Student: What stands out at this site on the bacterial EthD domain-containing protein?

Tutor: A glutamine on a helix, with a strand running nearby and several side chains of our nanobody around it. All structures and binding effects here are computed, not measured.

Student: These are the sequences, numbered sequentially along each chain.

Target: MHTLMVLYGQPTDPEAFRRYYTDTHLPIAQALPGAKNLRYTLNLQGPEGAAPFIAKFEADFDSAEAMGAALASPEGEAAKADTANFATGGLEILHYAS

Starting nanobody: QVQLVETGGGLVQPGGSLKLSCAASGSTSSIFLMGWYRQAPGKQRELVATMNKDGNTLSEDSVKGRFTISRDNAKNTVYLQMNSLKPEDTAVYYCNAYLRGKGIEKYWGQGTQVTVSS

Co-folded model of the target and the binder:
Amino acid sequence: MHTLMVLYGQPTDPEAFRRYYTDTHLPIAQALPGAKNLRYTLNLQGPEGAAPFIAKFEADFDSAEAMGAALASPEGEAAKADTANFATGGLEILHYAS
Amino acid sequence: QVQLVETGGGLVQPGGSLKLSCAASGSTSSIFLMGWYRQAPGKQRELVATMNKDGNTLSEDSVKGRFTISRDNAKNTVYLQMNSLKPEDTAVYYCNAYLRGKGIEKYWGQGTQVTVSS
């Protein structure tokens, strides 16, 4: 198993982020081929209450190769391109063996 | 080109259960995602649960472990089993579908009222 993780930085308009993310971006991300155990939260907290990130997304793949293929697919490219429409605080794309 | 019909809403007591149903008809072959959103009075619409064509699901944190999305393999119908209902689950529940065509298109049902009250 290999896990993709995306962390989204605090945006300029958090309410607009939450609406777009759940209404438009998450459906696009759910189209990723080979993705399993998809999960997200908009409720991240830091040790003093506020977190440096507004959102986390994770998905599992059978291998790092399967993850790479998904990200290179038309669906993966569409998801990457769509981040420009809402991710004004940027994002970090991470992955790890799980 | 897609019609969505929700059923199963109603009035229940806290701790009760309901099962919502959403049947899709029309040009359904392009549907890649179906699911449920809800809108409580005075609040914005929020995601409840969605399921893609591979059976993978997403759900909002507050409903995890209580709500289960499922589908009928023979039909374009999704269900939302809602257990351990709380007053804060009171909302209009909307079925939706996302279709892949020239771009991504969204279709919404008319909604079904769920009221959790003693």
């Amino acid at each position: 198993m290999h896990t993709l993780m995306v962390l989204y930085g605090q945006p300029t308009d958090p309410e607009a982020f939450r609406r777009y993310y759940t209404d438009t971006h998450l459906p696009i991300a759910q189209a990723l081929p080979g993705a399993k155990n998809l999960r997200y939260t908009l409720n991240l907290q830091g040790p003093e209450g506020a977190a440096p990130f507004i959102a986390k997304f994770e998905a599992d793949f059978d291998s790092a190769e399967a993850m790479g293929a998904a990200l290179a697919s038309p669906e993966g490219e569409a998801a990457k391109a769509d981040t420009a429409n809402f991710a004004t605080g940027g994002l970090e794309i991470l992955h790890y063996a799980s | 080109q897609v019609q969505l019909v929700e059923t199963g809403g109603g009035l229940v007591q806290p701790g009760g259960s309901l099962k919502l149903s959403c049947a899709a008809s029309g040009s359904t072959s392009s549907i890649f995602l179906m699911g449920w959103y809800r809108q409580a009075p005075g609040k914005q619409r929020e995601l409840v649960a969605t399921m893609n064509k591979d059976g993978n699901t997403l759900s909002e944190d507050s409903v995890k472990g209580r709500f289960t999305i499922s589908r009928d393999n023979a039909k374009n119908t999704v269900y939302l089993q809602m257990n351990s209902l709380k007053p804060e689950d009171t909302a209009v529940y909307y079925c939706n579908a996302y279709l892949r065509g020239k771009g991504i298109e969204k279709y919404w049902g008319q909604g079904t009222q769920v009221t959790v009250s003693s």

The first variant pairs N52T in CDR2 with Y98F in CDR3. How does it fare?

Tutor: It is predicted to stabilize the complex and becomes the running best, on which later edits are made. Binder Thr52 packs against that glutamine, target Gln30, whose backbone Asn52 hydrogen-bonded. Phe98 gives up tyrosine's bond to the target's Asp23 backbone but lies against Thr24 and Pro27. Either edit could be responsible.

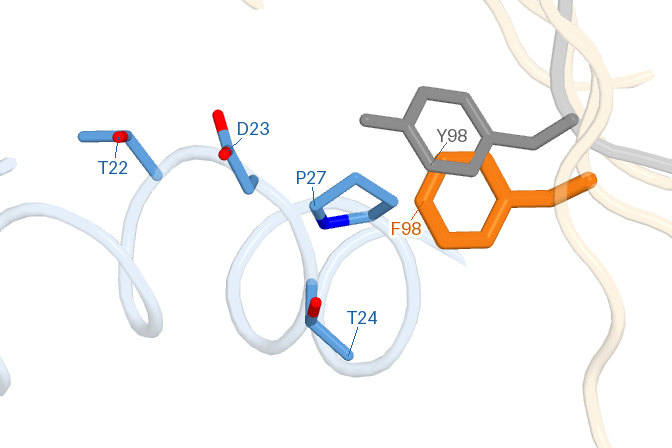
Y98F near target Asp23, Thr24 and Pro27, with the old side chain gray, the new orange and the target blue. The close-ups each come from a single predicted structure, whose polar contacts are dashed; only those that persist from model to model count as bonds in the text.

Student: What about T57I in CDR2?

Tutor: It is predicted to be harmless, with no real gain, and is not kept. Both side chains only graze target Gln30.

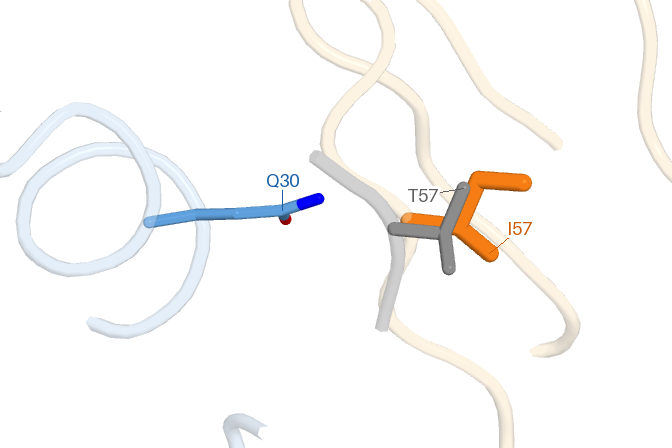
T57I beside target Gln30.

Student: And T28V, N56T, T57I and I104Y together?

Tutor: This variant is superior by the score, and all four carry forward. Binder Thr56 loses asparagine's bond to the target's Ala35 backbone but packs on Leu38, which Ile57 brushes. Tyr104 covers target Ile28 as isoleucine did, while binder position 28 makes no steady contact. The credit cannot yet be divided.

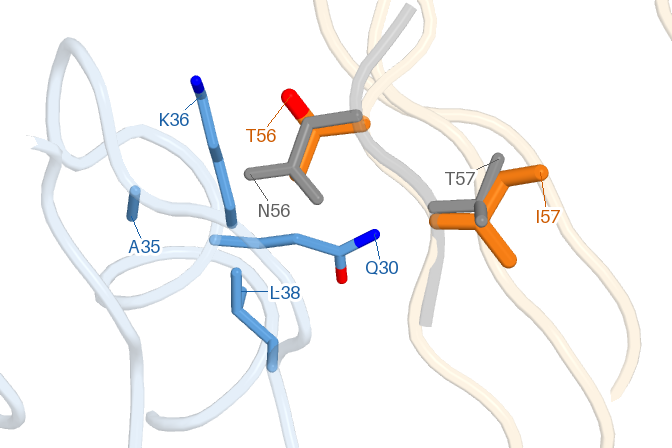
N56T and T57I near target Gln30, Ala35 and Leu38.

Student: What does L33S do in CDR1?

Tutor: It is predicted to be helpful and joins the running best. Leucine rested on target Pro27 and Gln30, whereas serine hardly reaches Gln30. However, binder Phe32 now meets Gln30, and framework Leu47 gains packing and a backbone hydrogen bond with target Tyr40. Removing bulk may let the neighbors settle.

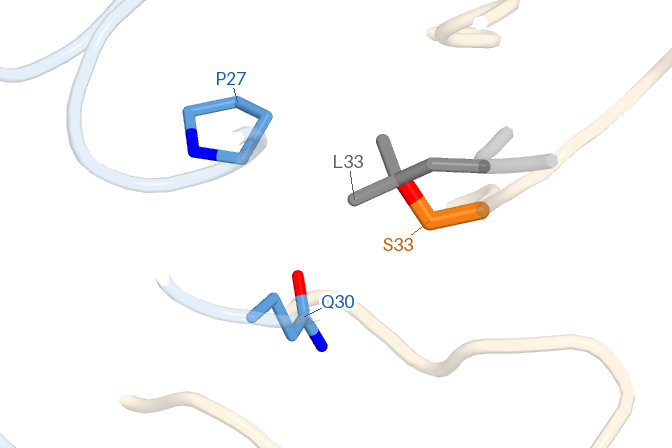
L33S beside target Pro27 and Gln30.

Student: Suppose we combine T56N, L58I, F98L and K106F.

Tutor: That is predicted to destabilize the complex greatly. Binder position 56 swaps its backbone bond to target Gln30 for a bond to Ala35, and Phe106 replaces lysine's bond to target Thr24 with packing. Ile58 and Leu98 keep their predecessors' partners, but binder Leu47 loses its bond to Tyr40. No single edit can be blamed here.

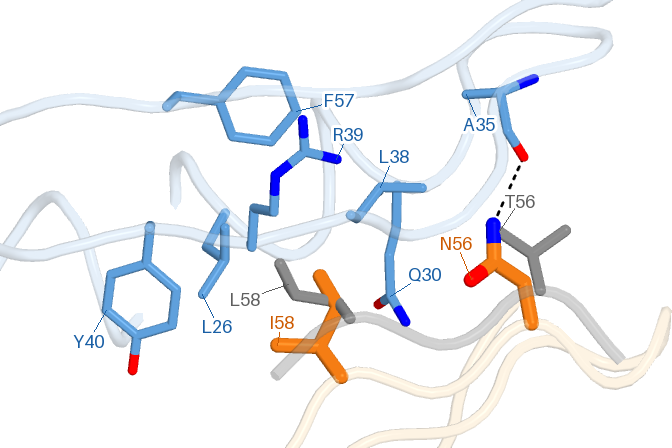
L58I and T56N near target Leu26, Gln30, Ala35 and Leu38.

Student: How about S59V in CDR2?

Tutor: By the score, it is far inferior. Binder Ser59 pairs backbone to backbone with Leu38 and Tyr40 on the target strand; valine has no steady contact. Its branched side chain may keep the two backbones from approaching.

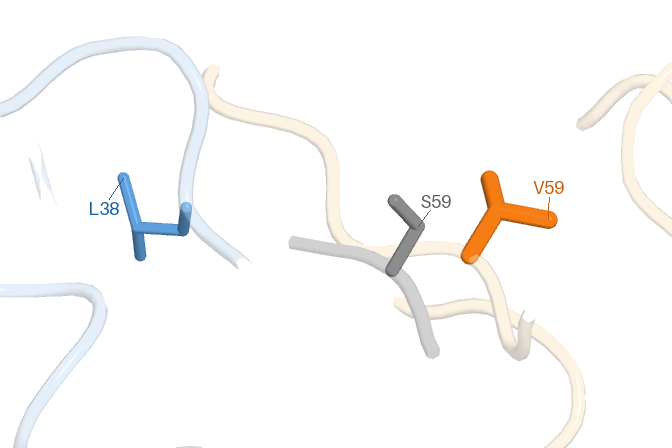
S59V beside target Leu38.

Student: And F32L in CDR1?

Tutor: It is predicted to be very harmful. The binder's phenylalanine lies on target Gln30 and Ala31, while leucine makes no lasting contact, probably for lack of the ring's reach. Binder Ile57 also loses its backbone pairing with target Leu38.

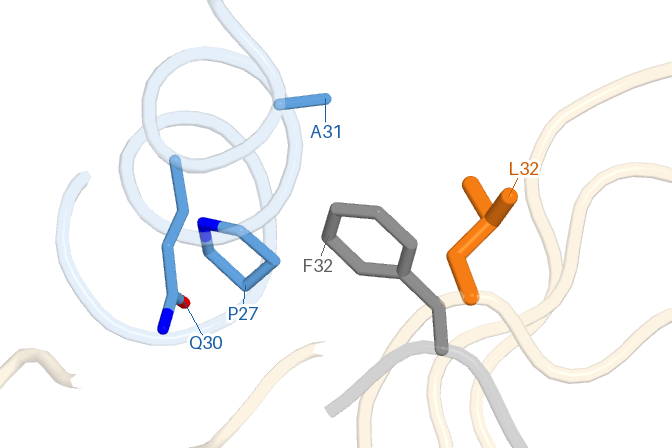
F32L near target Pro27, Gln30 and Ala31.

Student: What happens with T52E, T56L, L58F and Y104L?

Tutor: The variant is far inferior by the score, and its placement is too uncertain to read new contacts. Three of the replaced binder residues touched target Gln30, so crowding there is plausible, though unproven.

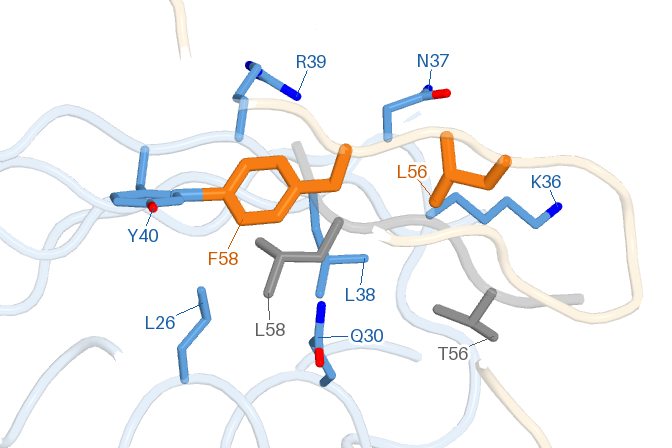
L58F and T56L near target Leu26, Gln30 and Leu38.

Student: What does I57P do?

Tutor: It is predicted to destabilize the complex severely. Binder Ile57 hydrogen-bonds through its backbone to target Leu38. Proline lacks an amide hydrogen and restricts the backbone, which may explain why both this bond and Ser59's bond to Leu38 disappear.

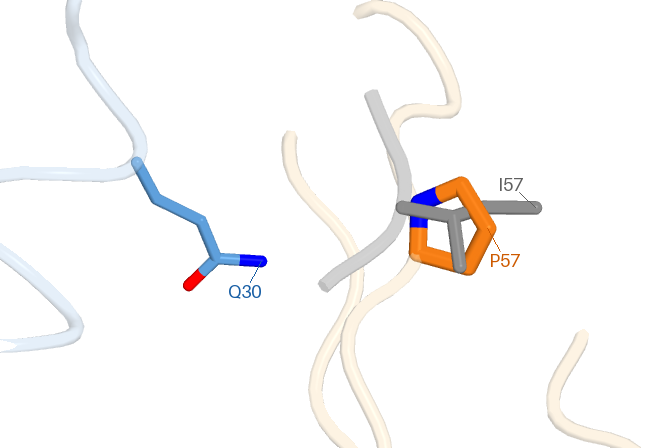
I57P beside target Gln30.

Student: And L58N?

Tutor: A large harmful effect is predicted, with no reliable binding arrangement. Binder Leu58 nestles among target Leu26, Gln30 and Leu38, bridging helix and strand. A polar amide probably suits that largely greasy patch poorly.

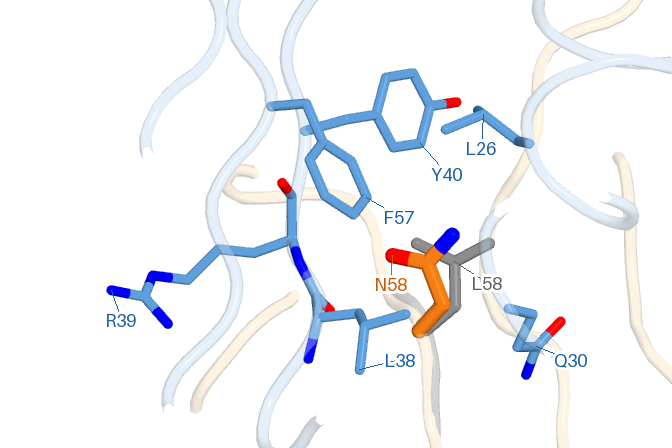
L58N, laid onto the earlier design's pose, near target Leu26, Gln30 and Leu38.

Student: How does L58I compare with the running best?

Tutor: It is far inferior by the score. Isoleucine touches the same three target residues plus Tyr40, yet binder Leu47 loses its hold on Leu26 and its bond to Tyr40. Branching next to the backbone may disturb the fit, so greasiness alone seems insufficient.

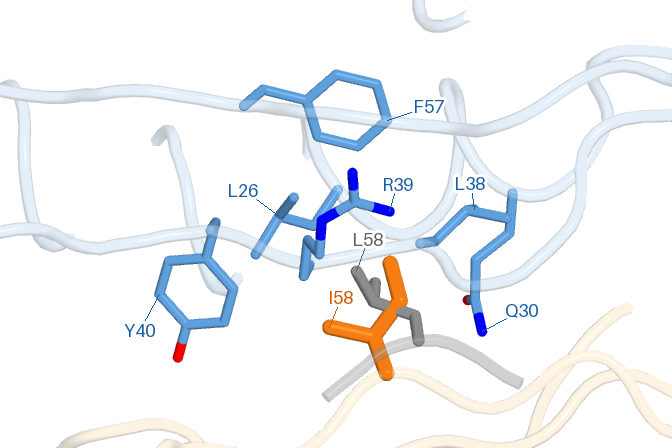
L58I among target Leu26, Gln30, Leu38 and Tyr40.

Student: What about T52S?

Tutor: This edit is predicted to be strongly harmful. Serine still meets target Gln30, so the direct contact explains little. Binder Phe32 leaves Gln30 and Leu47 loses its bond to target Tyr40, suggesting that threonine's methyl helps seat the wider interface.

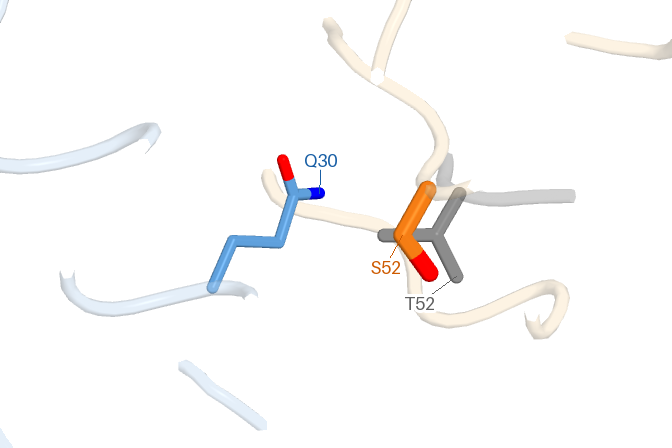
T52S beside target Gln30.

Student: And Y104R in CDR3?

Tutor: It is about level by the score, so tyrosine stays. Arginine still packs on target Ile28 and adds a salt bridge to Asp82. At an exposed edge, such a pairing may barely repay the water it displaces.

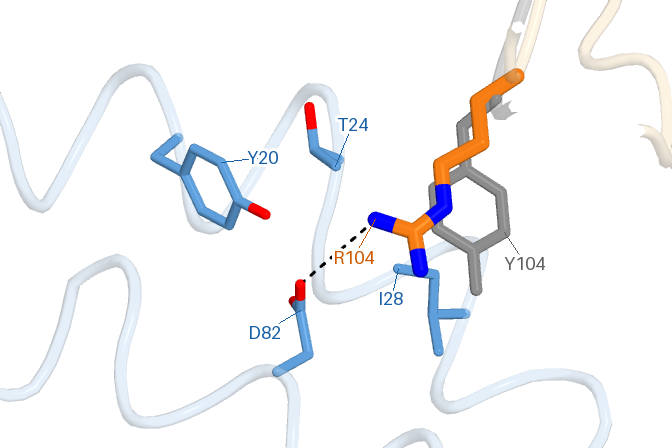
Y104R near target Ile28 and Asp82.

Student: What if S33H comes with T56H?

Tutor: The pair is predicted to destabilize the complex markedly. Binder His33 reaches target Pro27, as leucine once did, while His56 loses the backbone bond to Gln30 and only skims it and Ala35. Either ring might be too bulky.

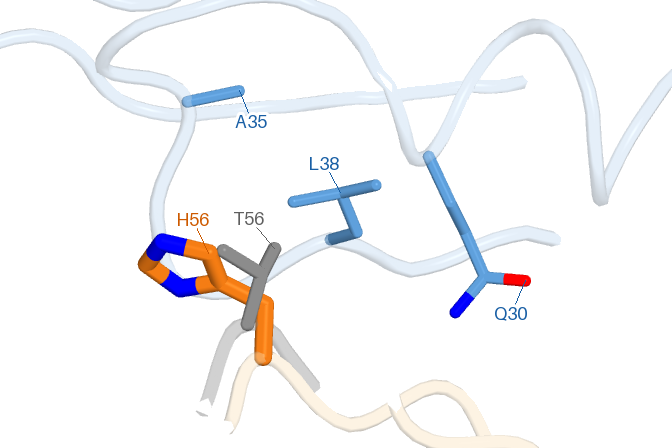
T56H near target Gln30, Ala35 and Leu38.

Student: And T56N alone?

Tutor: It is far inferior by the score. Binder Asn56 makes only glancing contacts, and threonine's backbone bond to target Gln30 goes. Asparagine made that bond in an earlier design, so threonine's advantage may depend on its present neighbors.

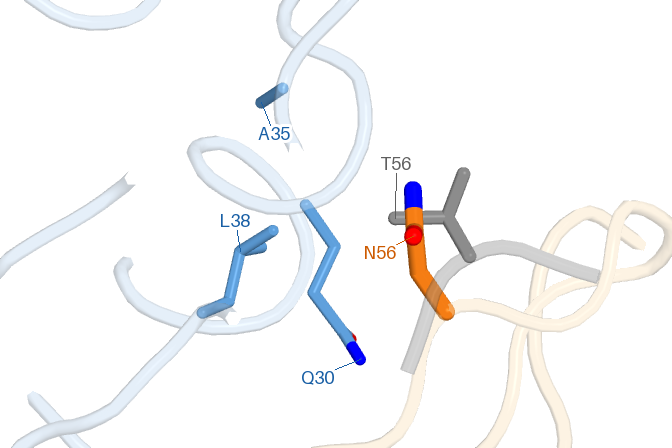
T56N near target Gln30, Ala35 and Leu38.

Student: What does L58V do?

Tutor: It is predicted to be highly harmful, and the model finds no dependable placement. Valine branches like isoleucine and is shorter, so it presumably cannot span target Leu26, Gln30 and Leu38 as leucine does.

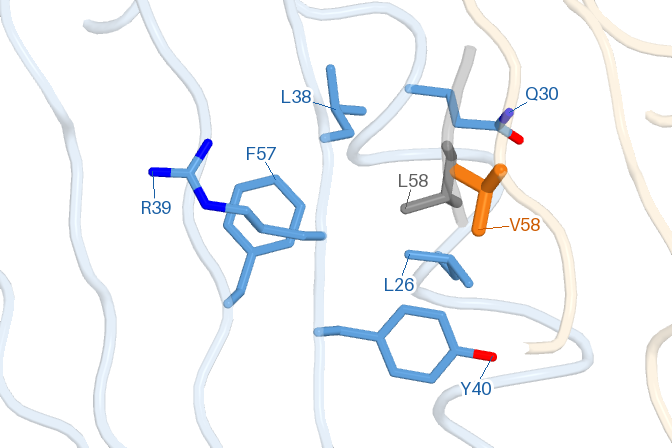
L58V near target Leu26, Gln30 and Leu38.

Student: How about K106N in CDR3?

Tutor: It is predicted to stabilize the complex and enters the running best. Lysine lay against target Asp23 and bonded to Thr24; asparagine instead bonds to the Asp23 backbone. Binder Glu60 also gains a bond to target Thr41. A short amide may be cheaper to hold in place than a flexible lysine.

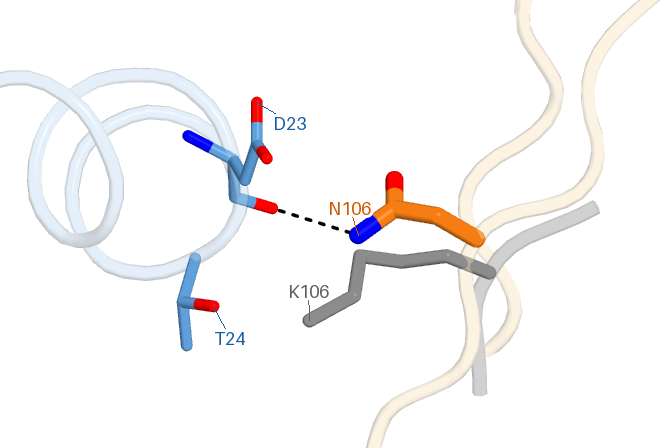
K106N beside target Asp23 and Thr24.

Student: And L58H with S59R?

Tutor: Together they are far inferior by the score, and the nanobody shifts position. Binder His58 bonds to the target's Gln30 backbone but abandons Leu26, while Arg59 loses serine's strand pairing. Both positions proved sensitive alone, so either could contribute.

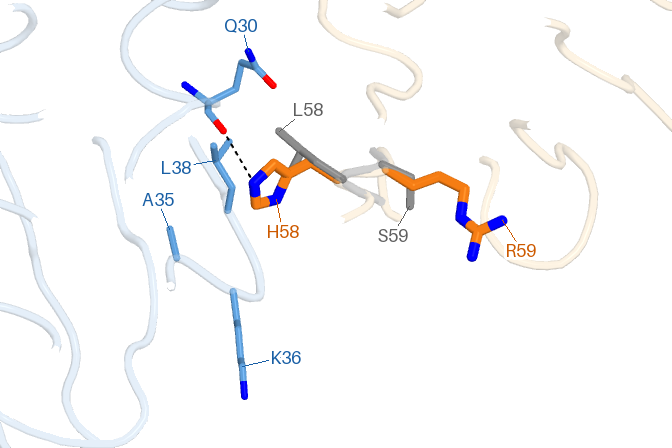
L58H and S59R, with the old binder laid onto the new pose, near target Gln30, Ala35 and Leu38.

Student: What about T52I, L58F, F98Y and Y104M?

Tutor: They are predicted to destabilize the complex substantially. Binder Phe58 extends to target Arg39, Tyr40 and Phe57, and Tyr98 stays on Pro27, but Ile52 and Met104 scarcely touch Gln30 and Ile28, respectively. Framework bonds to the target's Glu15 and Thr22 backbones vanish too. The culprit is unresolved.

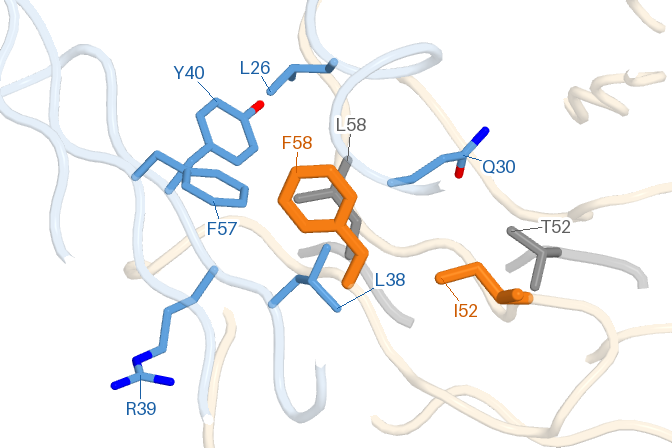
L58F and T52I near target Leu26, Gln30, Tyr40 and Phe57.

Student: Which design is best overall?

Tutor: The one carrying T28V, L33S, N52T, N56T, T57I, Y98F, I104Y and K106N. It is far superior to the start by the score, with a confidently predicted interface.

Final nanobody: QVQLVETGGGLVQPGGSLKLSCAASGSVSSIFSMGWYRQAPGKQRELVATMTKDGTILSEDSVKGRFTISRDNAKNTVYLQMNSLKPEDTAVYYCNAFLRGKGYENYWGQGTQVTVSS

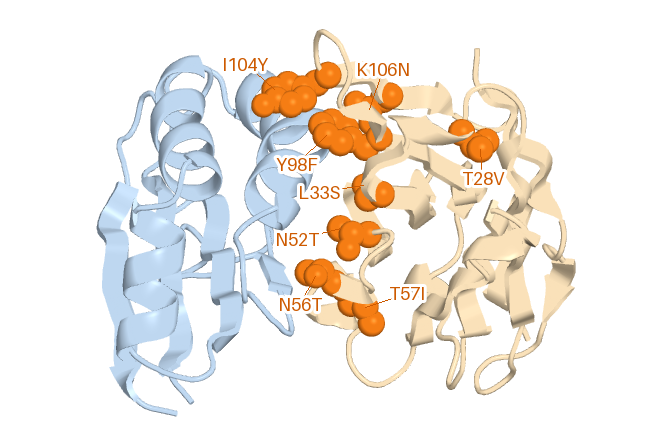
The whole final complex, target pale blue and binder pale orange, with side chains that differ from the start as orange spheres.

Student: So what does this target want from a binder?

Tutor: The predictions favor a close fit around target Gln30: an aromatic ring at binder position 32, a small residue at 33, and threonines at 52 and 56. They favor leucine at 58, between target Leu26 and Leu38, flanked by Ile57 and Ser59, whose backbones pair with the target strand. Binder Leu47 and Asp61 extend that grip to Tyr40.

Along the target helices, binder Arg45 forms a salt bridge with Asp23, a short amide at 106 bonds to Asp23's backbone, Phe98 covers Pro27, and either tyrosine or arginine at 104 covers Ile28.

The predictions argue against proline at binder position 57, valine at 59, and a polar or beta-branched replacement at 58. Even conservative swaps near target Gln30 can be costly, and an extra contact is no assurance of better predicted binding.